The target is a thioredoxin family protein from Longimonas.

Target sequence: MTYADYKAHWEAERTADLPDNADASDRRMMHYLNYNHERQASVHDAYMVSDELKDALDAADTPQTWMVLTEPWCGDSAFILPIIAEAAQTHSDIDLRILLRDDNLDLMDRFLTGGSRSIPKLAALDENGTVLFTWGPRPNVAQDRYDALNADGKDKMAIVKALLDWYDEGGWQHVERELIDTLHAATPSAS

Starting nanobody, numbered sequentially along the chain: QVQLVETGGGLVQPGGSLKLSCAASGSTSSIYRYGWYRQAPGKQRELVATMIAGGLTFSEDSVKGRFTISRDNAKNTVYLQMNSLKPEDTAVYYCNAPLSFRGRRQYWGQGTQVTVSS

This is the structural model for those sequences.
């Protein structure tokens, strides 16, 4: 789906009425949908695509589809997808398409991270469907933080909270740098 | 509500060709991807080929170069052209579409049998 269609899907999900018998999992999902929606709006408001990223995109010099596997409830995606979307919008040769992970597990399984269905996952594809590069689920600094907390035996909710706090404190700004570095590595004349 | 109907299955000899059709009807505007899947007897259902919006396609390696997915937007129909058929392609073939609409539904056709035998 287009980024606009993804945002419309998200709007429909977050504005839905919870049933009277909604459990804690249902309420947590609704919390993530609404909180993540506010964060993505804040990133769009604060983020401006740098001249360096625009130059890296121009140097790629090929029409490509940026396929992103994600979900609106994904906290990493709330900060990361706005940056990918703004970057893609600066370049007419980039076609951004969003796929919901849980409805597209067959495609997700072609783009695993360490054997896991980790999101957001960007796959950039040429006109023939050849993978030019992948990126995700998160910046290396955030992944190192995740791995350290996980090795320390922290439960998943505590890890998610720590990553979201790190993003809110400005950590999301690392995403553009890594996208630039990924584009440079994928561009033979610029590597 | 969306309904998917597969047609075009049958019995063919090895090396033969078939063209499968998947006609979509109902509220089809929220469909953003079509998939062809197959299930052989005693096996798990597997992706064969898929098309996302913009015409980008993926195929399973075992069918790459032999099977081609295409779409007619005016007819809301997706096709699977199957060439150079082999006995291992024998399966029930299913059309699938996920939706982006609220309630997140997956729609499946009834399936069409393809049998490759001498």
């Amino acid at each position: 789906m287009t980024y606009a269609d993804y945002k419309a899907h998200w709007e429909a999900e977050r504005t839905a009425d919870l049933p009277d018998n909604a459990d804690a999992s249902d309420r947590r999902m609704m919390h993530y949908l609404n909180y993540n929606h506010e964060r993505q709006a804040s990133v769009h408001d604060a983020y401006m695509v740098s001249d360096e990223l625009k130059d890296a995109l121009d140097a790629a010099d090929t029409p490509q589809t940026w396929m992103v596997l994600t979900e609106p409830w994904c906290g990493d995606s709330a900060f990361i997808l706005p940056i990918i979307a703004e970057a893609a919008q600066t370049h007419s040769d980039i076609d951004l398409r969003i796929l919901l992970r849980d409805d597209n597990l067959d495609l997700m399984d072609r783009f695993l991270t360490g054997g896991s269905r980790s999101i957001p996952k960007l796959a950039a594809l040429d006109e023939n469907g050849t993978v030019l590069f992948t990126w995700g689920p998160r910046p290396n600094v955030a992944q190192d933080r995740y791995d350290a907390l996980n090795a320390d035996g922290k439960d998943k909710m505590a890890i998610v909270k720590a990553l979201l706090d790190w993003y809110d404190e400005g950590g999301w700004q690392h995403v553009e740098r890594e996208l630039i570095d990924t584009l440079h590595a994928a561009t033979p004349s610029a590597s | 509500q969306v309904q998917l109907v597969e047609t075009g299955g049958g019995l063919v000899q090895p090396g033969g060709s078939l063209k499968l059709s998947c006609a979509a009807s109902g509220s089809t505007s929220s469909i953003y991807r079509y998939g062809w899947y197959r299930q052989a007897p005693g096996k798990q259902r597997e992706l064969v080929a898929t098309m996302i919006a913009g015409g980008l396609t993926f195929s399973e390696d075992s069918v790459k170069g032999r099977f081609t997915i295409s779409r007619d937007n005016a007819k809301n129909t997706v096709y699977l052209q199957m060439n150079s058929l082999k006995p291992e392609d024998t399966a029930v073939y299913y059309c699938n579409a996920p939706l982006s609409f609220r309630g997140r539904r997956q729609y499946w056709g009834q399936g069409t049998q393809v049998t490759v035998s001498s």

All structures and effects described here come from comparing computed models, not from measurement.

The first candidate carries Arg104Glu in the binder's CDR3. The original arginine lies against target His9, Leu100 and Asp103 and forms salt bridges with Glu71 and Asp103. Under Arg104Glu, predicted affinity for the target goes down sharply. The variant has no reliable binding pose, probably because the replacement removes both salt bridges and brings a negative charge up to two acidic side chains.

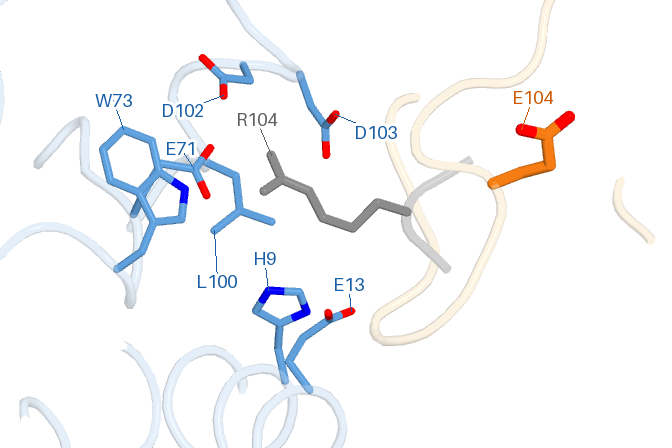
Arg104Glu laid onto the earlier pose, with the old side chain in gray, the new one in orange and target residues, including His9, Glu71, Leu100 and Asp103, in blue. These views use one predicted model apiece and draw its polar contacts as dashes; the description keeps to bonds found in a majority of the models.

Phe58Leu, also made in the starting design, changes a CDR2 ring that rests on target Met67, Leu107 and Leu125. Modelled binding improves after this replacement, and the candidate becomes the best design so far. The leucine touches target Leu125 and Gly129, while binder Glu60 gains a salt bridge with target Arg110. A smaller side chain that is still hydrophobic may let this edge of the binder settle enough for the charges to pair.

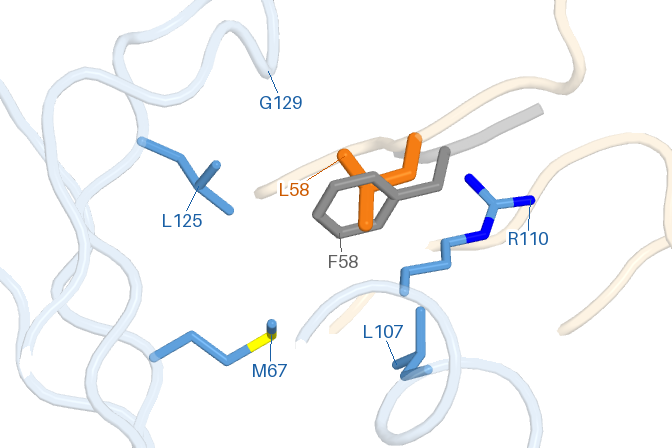
Phe58Leu with target Met67, Leu107, Arg110, Leu125 and Gly129.

Leu58Asn exchanges the newly introduced leucine, next to target Leu125 and Gly129, for a polar residue of similar size. The prediction for Leu58Asn is that binding is far down, so leucine stays. No dependable arrangement of the complex emerges. An amide is costly to remove from water, and the nonpolar side chain of target Leu125 presumably offers it no hydrogen bond in return.

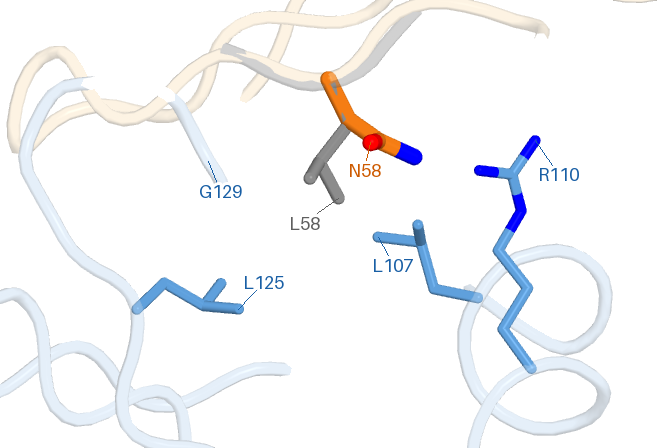
Leu58Asn laid onto the earlier pose, with target Leu107, Arg110, Leu125 and Gly129.

Ile52Trp enlarges a CDR2 side chain that, in the Phe58Leu design, sits against target Met67, Arg97 and Leu99. If this replacement is made, the best design so far is expected to remain much the better binder. The variant cannot be placed on the target with confidence. The likely difficulty is shape, since a broad, rigid indole needs more room than the compact isoleucine.

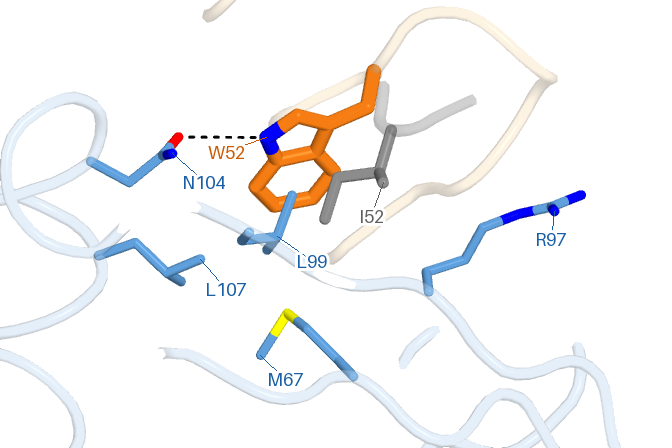
Ile52Trp with target Met67, Arg97, Leu99, Asn104 and Leu107.

In CDR1, Tyr32Lys replaces a tyrosine that contacts target Met1 and Leu99 and hydrogen bonds to Asn104. Judging by the models, Tyr32Lys probably impairs binding. The lysine finds no stable partner, and the binder shifts. Binder Ala53 trades its backbone hydrogen bond to target Arg97 for simple packing, and binder Leu56 reaches target Glu127, while binder Ile52 and Leu58 lose target Arg97 and Gly129, respectively. The tyrosine therefore seems to help position CDR2 as well as making its own contacts.

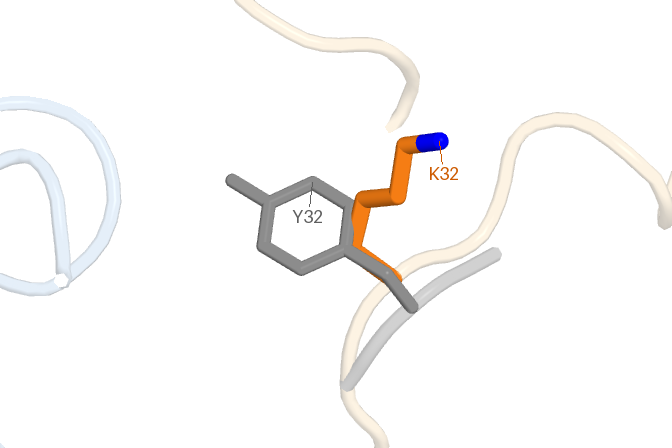
Tyr32Lys with the old binder laid onto the new pose and no target residue close enough to be drawn.

Arg33Lys keeps the positive charge at the neighbouring binder position, where arginine hydrogen bonds to target Asn104, forms a salt bridge with Asp106 and leans on Leu107. Under this replacement, computed affinity falls steeply, and the binder's placement becomes uncertain. Charge alone appears insufficient. Lysine is shorter and lacks the flat guanidinium group that can donate hydrogen bonds to several partners at once.

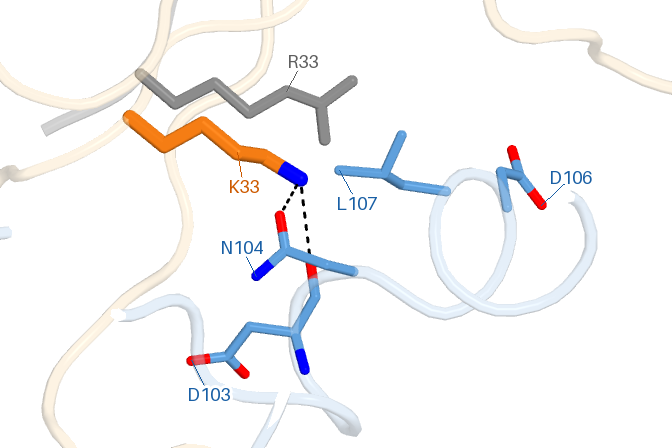
Arg33Lys with target Asp103, Asn104, Asp106 and Leu107.

Tyr32Phe removes only the hydroxyl from the binder tyrosine that meets target Met1, Leu99 and Asn104. Predicted binding deteriorates greatly after this replacement. Although the ring is preserved, no convincing pose remains. This suggests that nonpolar contact with target Met1 and Leu99 is not enough, and that hydrogen bonding through the hydroxyl is central to the tyrosine's role.

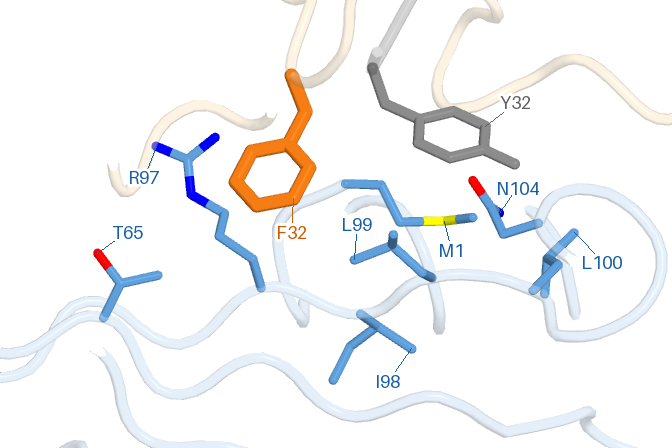
Tyr32Phe with target residues including Met1, Leu99, Leu100 and Asn104.

Tyr32Trp puts a larger aromatic group in place of the same tyrosine, between target Met1, Leu99 and Asn104. The computed verdict is that binding is down by a wide margin, with the complex too uncertain for new contacts to be assigned. Tryptophan can donate a hydrogen bond, but from a different point on a bulkier ring. Taken together, the replacements at this position imply a need for both the size of tyrosine and the placement of its hydroxyl.

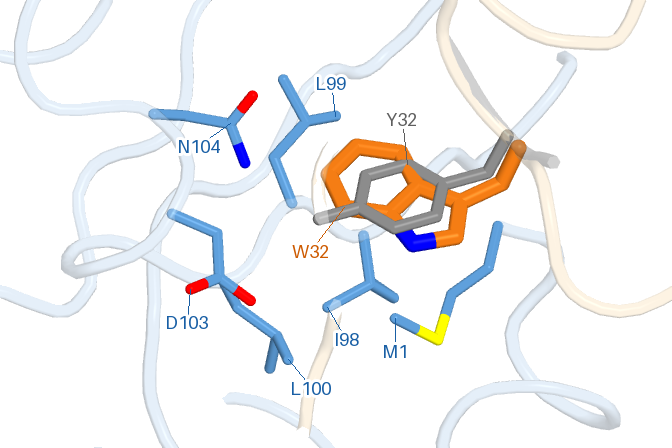
Tyr32Trp with target Met1, Ile98, Leu99, Leu100, Asp103 and Asn104.

Gly103Ser adds a small polar side chain to a CDR3 glycine that has no lasting contact with the target. If it goes ahead, the best design so far is predicted to stay the better binder. The serine makes no lasting contact either, so the contacts do not explain the loss. The loop may rely on a backbone conformation that glycine adopts more easily.

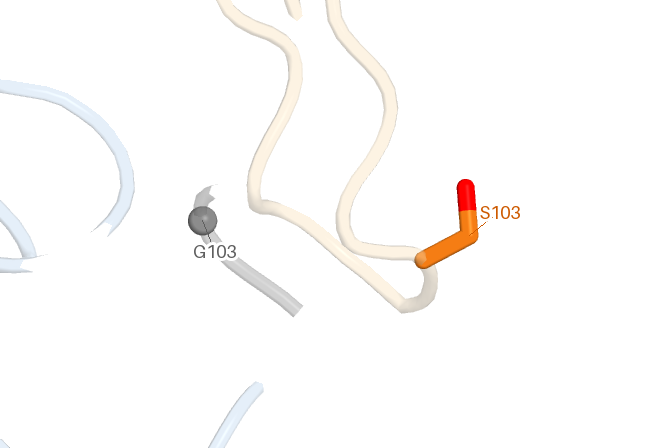
Gly103Ser with the old binder laid onto the new pose and no target residue near enough to be shown.

Gly54Ser makes the same exchange in CDR2, where the glycine only grazes target Asp95 and Arg97. In the models, it probably makes no real difference to binding, and it is not carried forward. The serine settles against target Arg97, but binder Arg33 loses its salt bridge with target Asp106 and its contact with Leu107, and binder Ile52 parts from target Met67. The local gain may be offset by these losses.

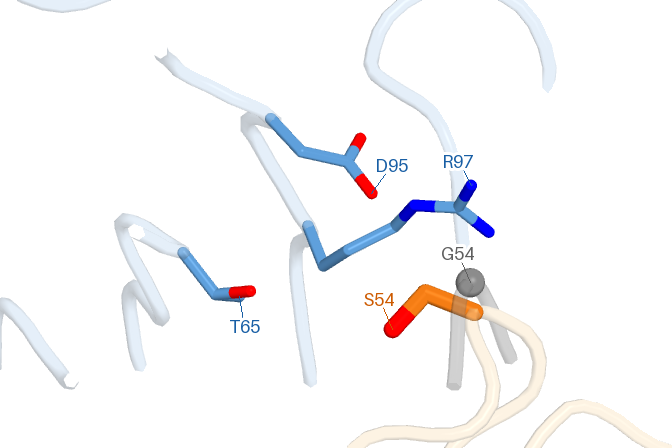
Gly54Ser with target Thr65, Asp95 and Arg97.

Gly103Leu returns to the CDR3 glycine that lacks a steady target partner, this time with a large hydrophobic side chain. Under Gly103Leu, expected affinity drops a long way. There is no trustworthy pose from which to read a cause. Since serine is also unfavorable, though less so, the loop plausibly has little room here or needs the backbone freedom of glycine.

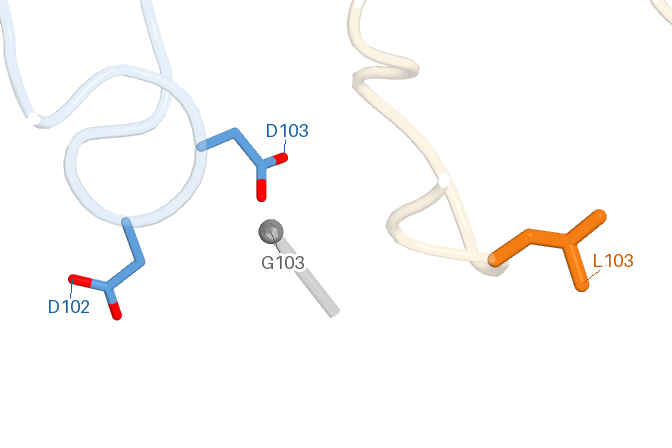
Gly103Leu laid onto the earlier pose, with target Asp102 and Asp103.

Ile52Phe introduces a single aromatic ring where the binder's isoleucine contacts target Met67, Arg97 and Leu99. Modelled binding deteriorates severely after the replacement, and no well-defined complex results. Phenylalanine and tryptophan are both hydrophobic and both fare badly, which suggests that this patch selects for a compact aliphatic shape.

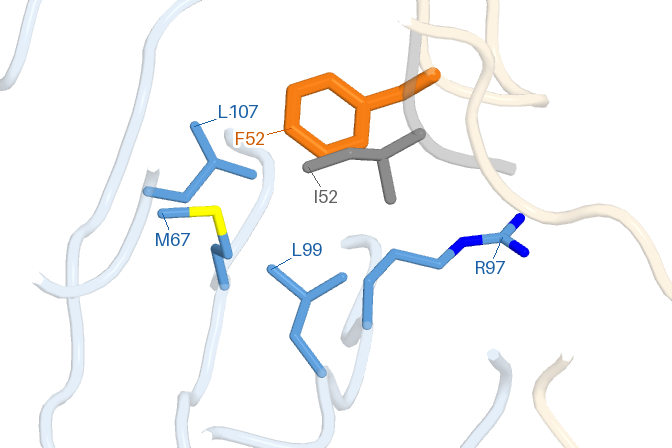
Ile52Phe with target Met67, Arg97, Leu99 and Leu107.

Leu56Phe alters another CDR2 residue, one that lies across target Thr65 and Leu125. The call from the models is that binding is far down. The variant has no settled position on the target. As at binder position 52, a rigid ring may be unable to fit the space that an aliphatic side chain occupies.

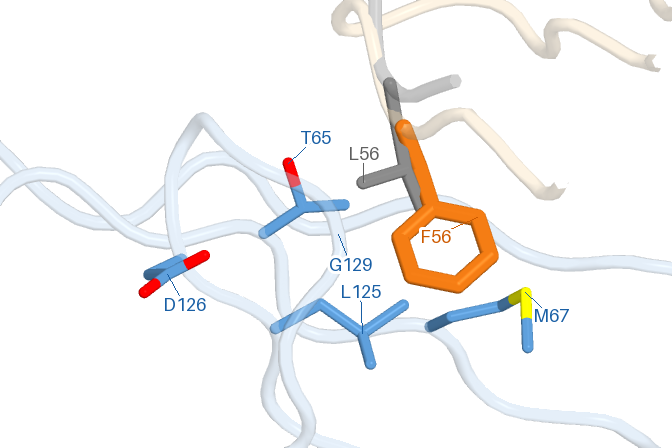
Leu56Phe laid onto the earlier pose, with target Thr65, Met67, Leu125, Asp126 and Gly129.

Leu99Gly removes the side chain of the binder's own Leu99, a CDR3 residue in marginal contact with target Asp103. If this replacement goes ahead, the best design so far is predicted to be outperformed, so Leu99Gly is carried forward alongside Phe58Leu. The glycine touches target Asp103 just as lightly, leaving the gain unexplained by contacts. Less bulk or a more flexible backbone might help CDR3 adopt its bound shape.

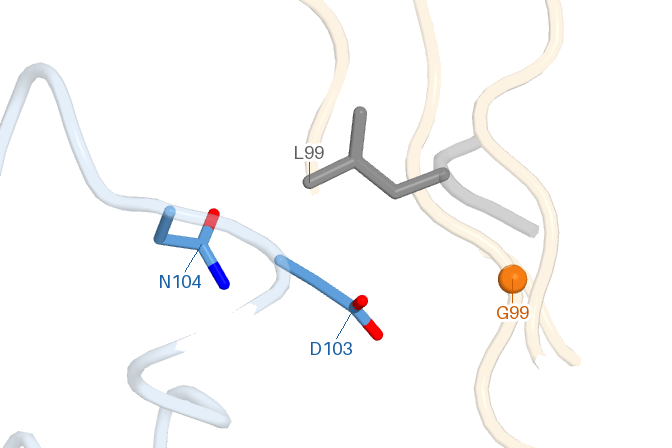
Leu99Gly with target Asp103 and Asn104.

On this new background, Pro98Ala replaces the adjacent binder proline, which presses against target Asp103. By computation, Pro98Ala probably impairs binding. The alanine only brushes target Asn104. Binder Ser100, Arg104 and Gln106 gain packing with target Met1, Glu71 and Asp103, respectively, but binder Arg102 leaves target Glu13 and binder Arg104 loses its salt bridge with target Asp103. Alanine may give up the rigidity of proline without supplying enough bulk to support the loop.

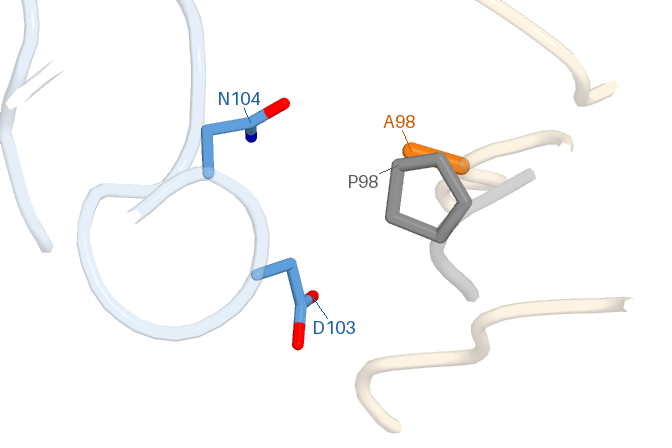
Pro98Ala with target Asp103 and Asn104.

Pro98Val exchanges the same proline beside target Asp103 for a branched hydrophobic residue. Under Pro98Val, predicted affinity rises sharply, making this candidate the best design so far. The valine itself only skims target Asp103 and Asn104, but the contacts around it change. Binder Arg105 now lies against target Asp103 and forms a salt bridge with it, and binder Ser100 reaches target Met1. Meanwhile, binder Arg104 gives up its salt bridge with target Glu71 and its packing against Asp103, and binder Arg102 leaves target Glu13. Valine probably acts indirectly, supporting a loop shape that brings Arg105 into the interface.

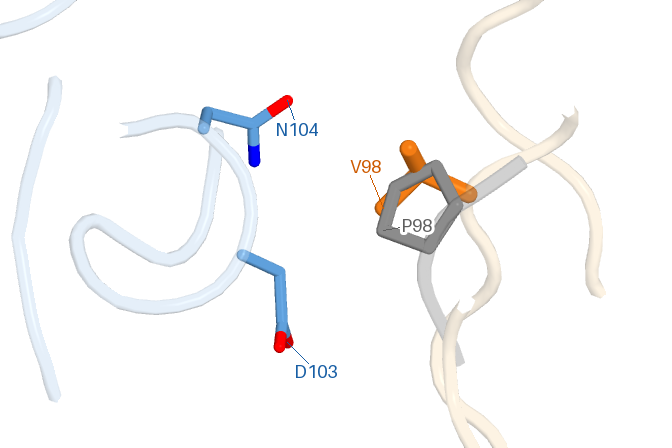
Pro98Val with target Asp103 and Asn104.

Val98Ser places a small polar residue where that valine lightly meets target Asp103 and Asn104. Computed binding deteriorates greatly after this replacement, and valine is retained. The serine makes the same faint contacts, so these do not account for the difference. Together with the alanine result, it suggests that nonpolar bulk at this position helps to shape CDR3.

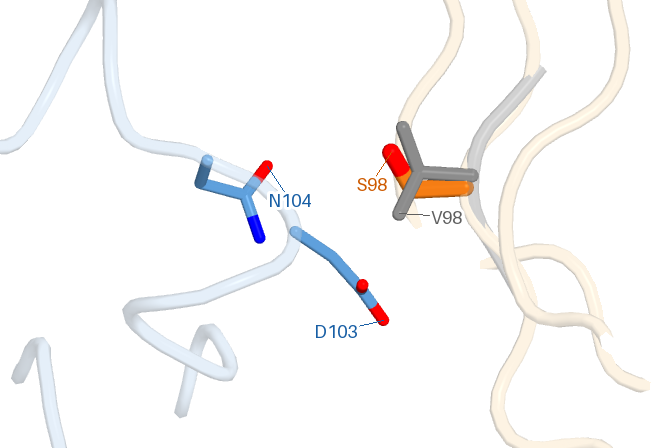
Val98Ser with target Asp103 and Asn104.

The best design overall combines Phe58Leu, Pro98Val and Leu99Gly. It has a confidently modelled interface and is predicted to bind far better than the starting nanobody.

Final sequence: QVQLVETGGGLVQPGGSLKLSCAASGSTSSIYRYGWYRQAPGKQRELVATMIAGGLTLSEDSVKGRFTISRDNAKNTVYLQMNSLKPEDTAVYYCNAVGSFRGRRQYWGQGTQVTVSS

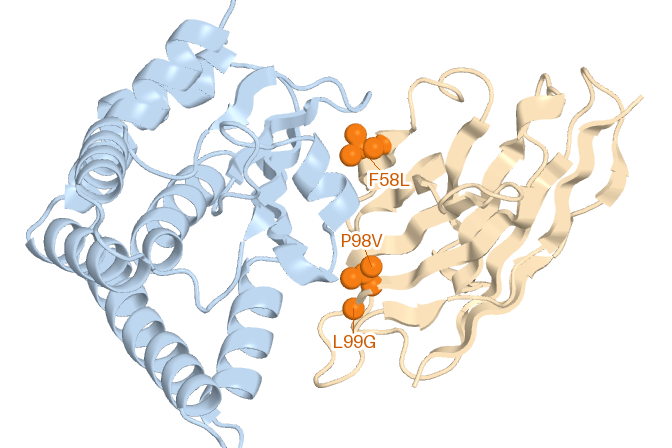
The whole final complex, with the target in pale blue, the binder in pale orange and the side chains that differ from the start as orange spheres.

Against this target, the predictions favor precise polar chemistry in CDR1. Binder position 32 is best as tyrosine, which in the final model rests on target Met1 and Leu99 and hydrogen bonds to Asn104 and the Leu100 backbone. Binder position 33 favors arginine, which engages target Asn104, Asp106 and Leu107. In CDR2, the preference is for medium-sized aliphatic side chains: Ile52 against target Met67, Arg97 and Leu99, Leu56 against target Thr65 and Leu125, and Leu58 beside target Gly129.

In CDR3, the models favor an arginine paired with target Asp103, supplied first by Arg104 and finally by Arg105. They also favor valine at position 98 and glycines at 99 and 103, probably for loop shape. Binder Tyr37, Ala53, Ser100 and Gln106 add hydrogen bonds to target Asp106, Arg97, His9 and Asp103, respectively, although no candidate tests them.

The binder changes that the predictions discourage are aromatic rings at 52, 56 or 58, a polar amide at 58, small side chains at 98, added bulk at 103, a negative charge at 104, and even conservative replacements of Tyr32 or Arg33.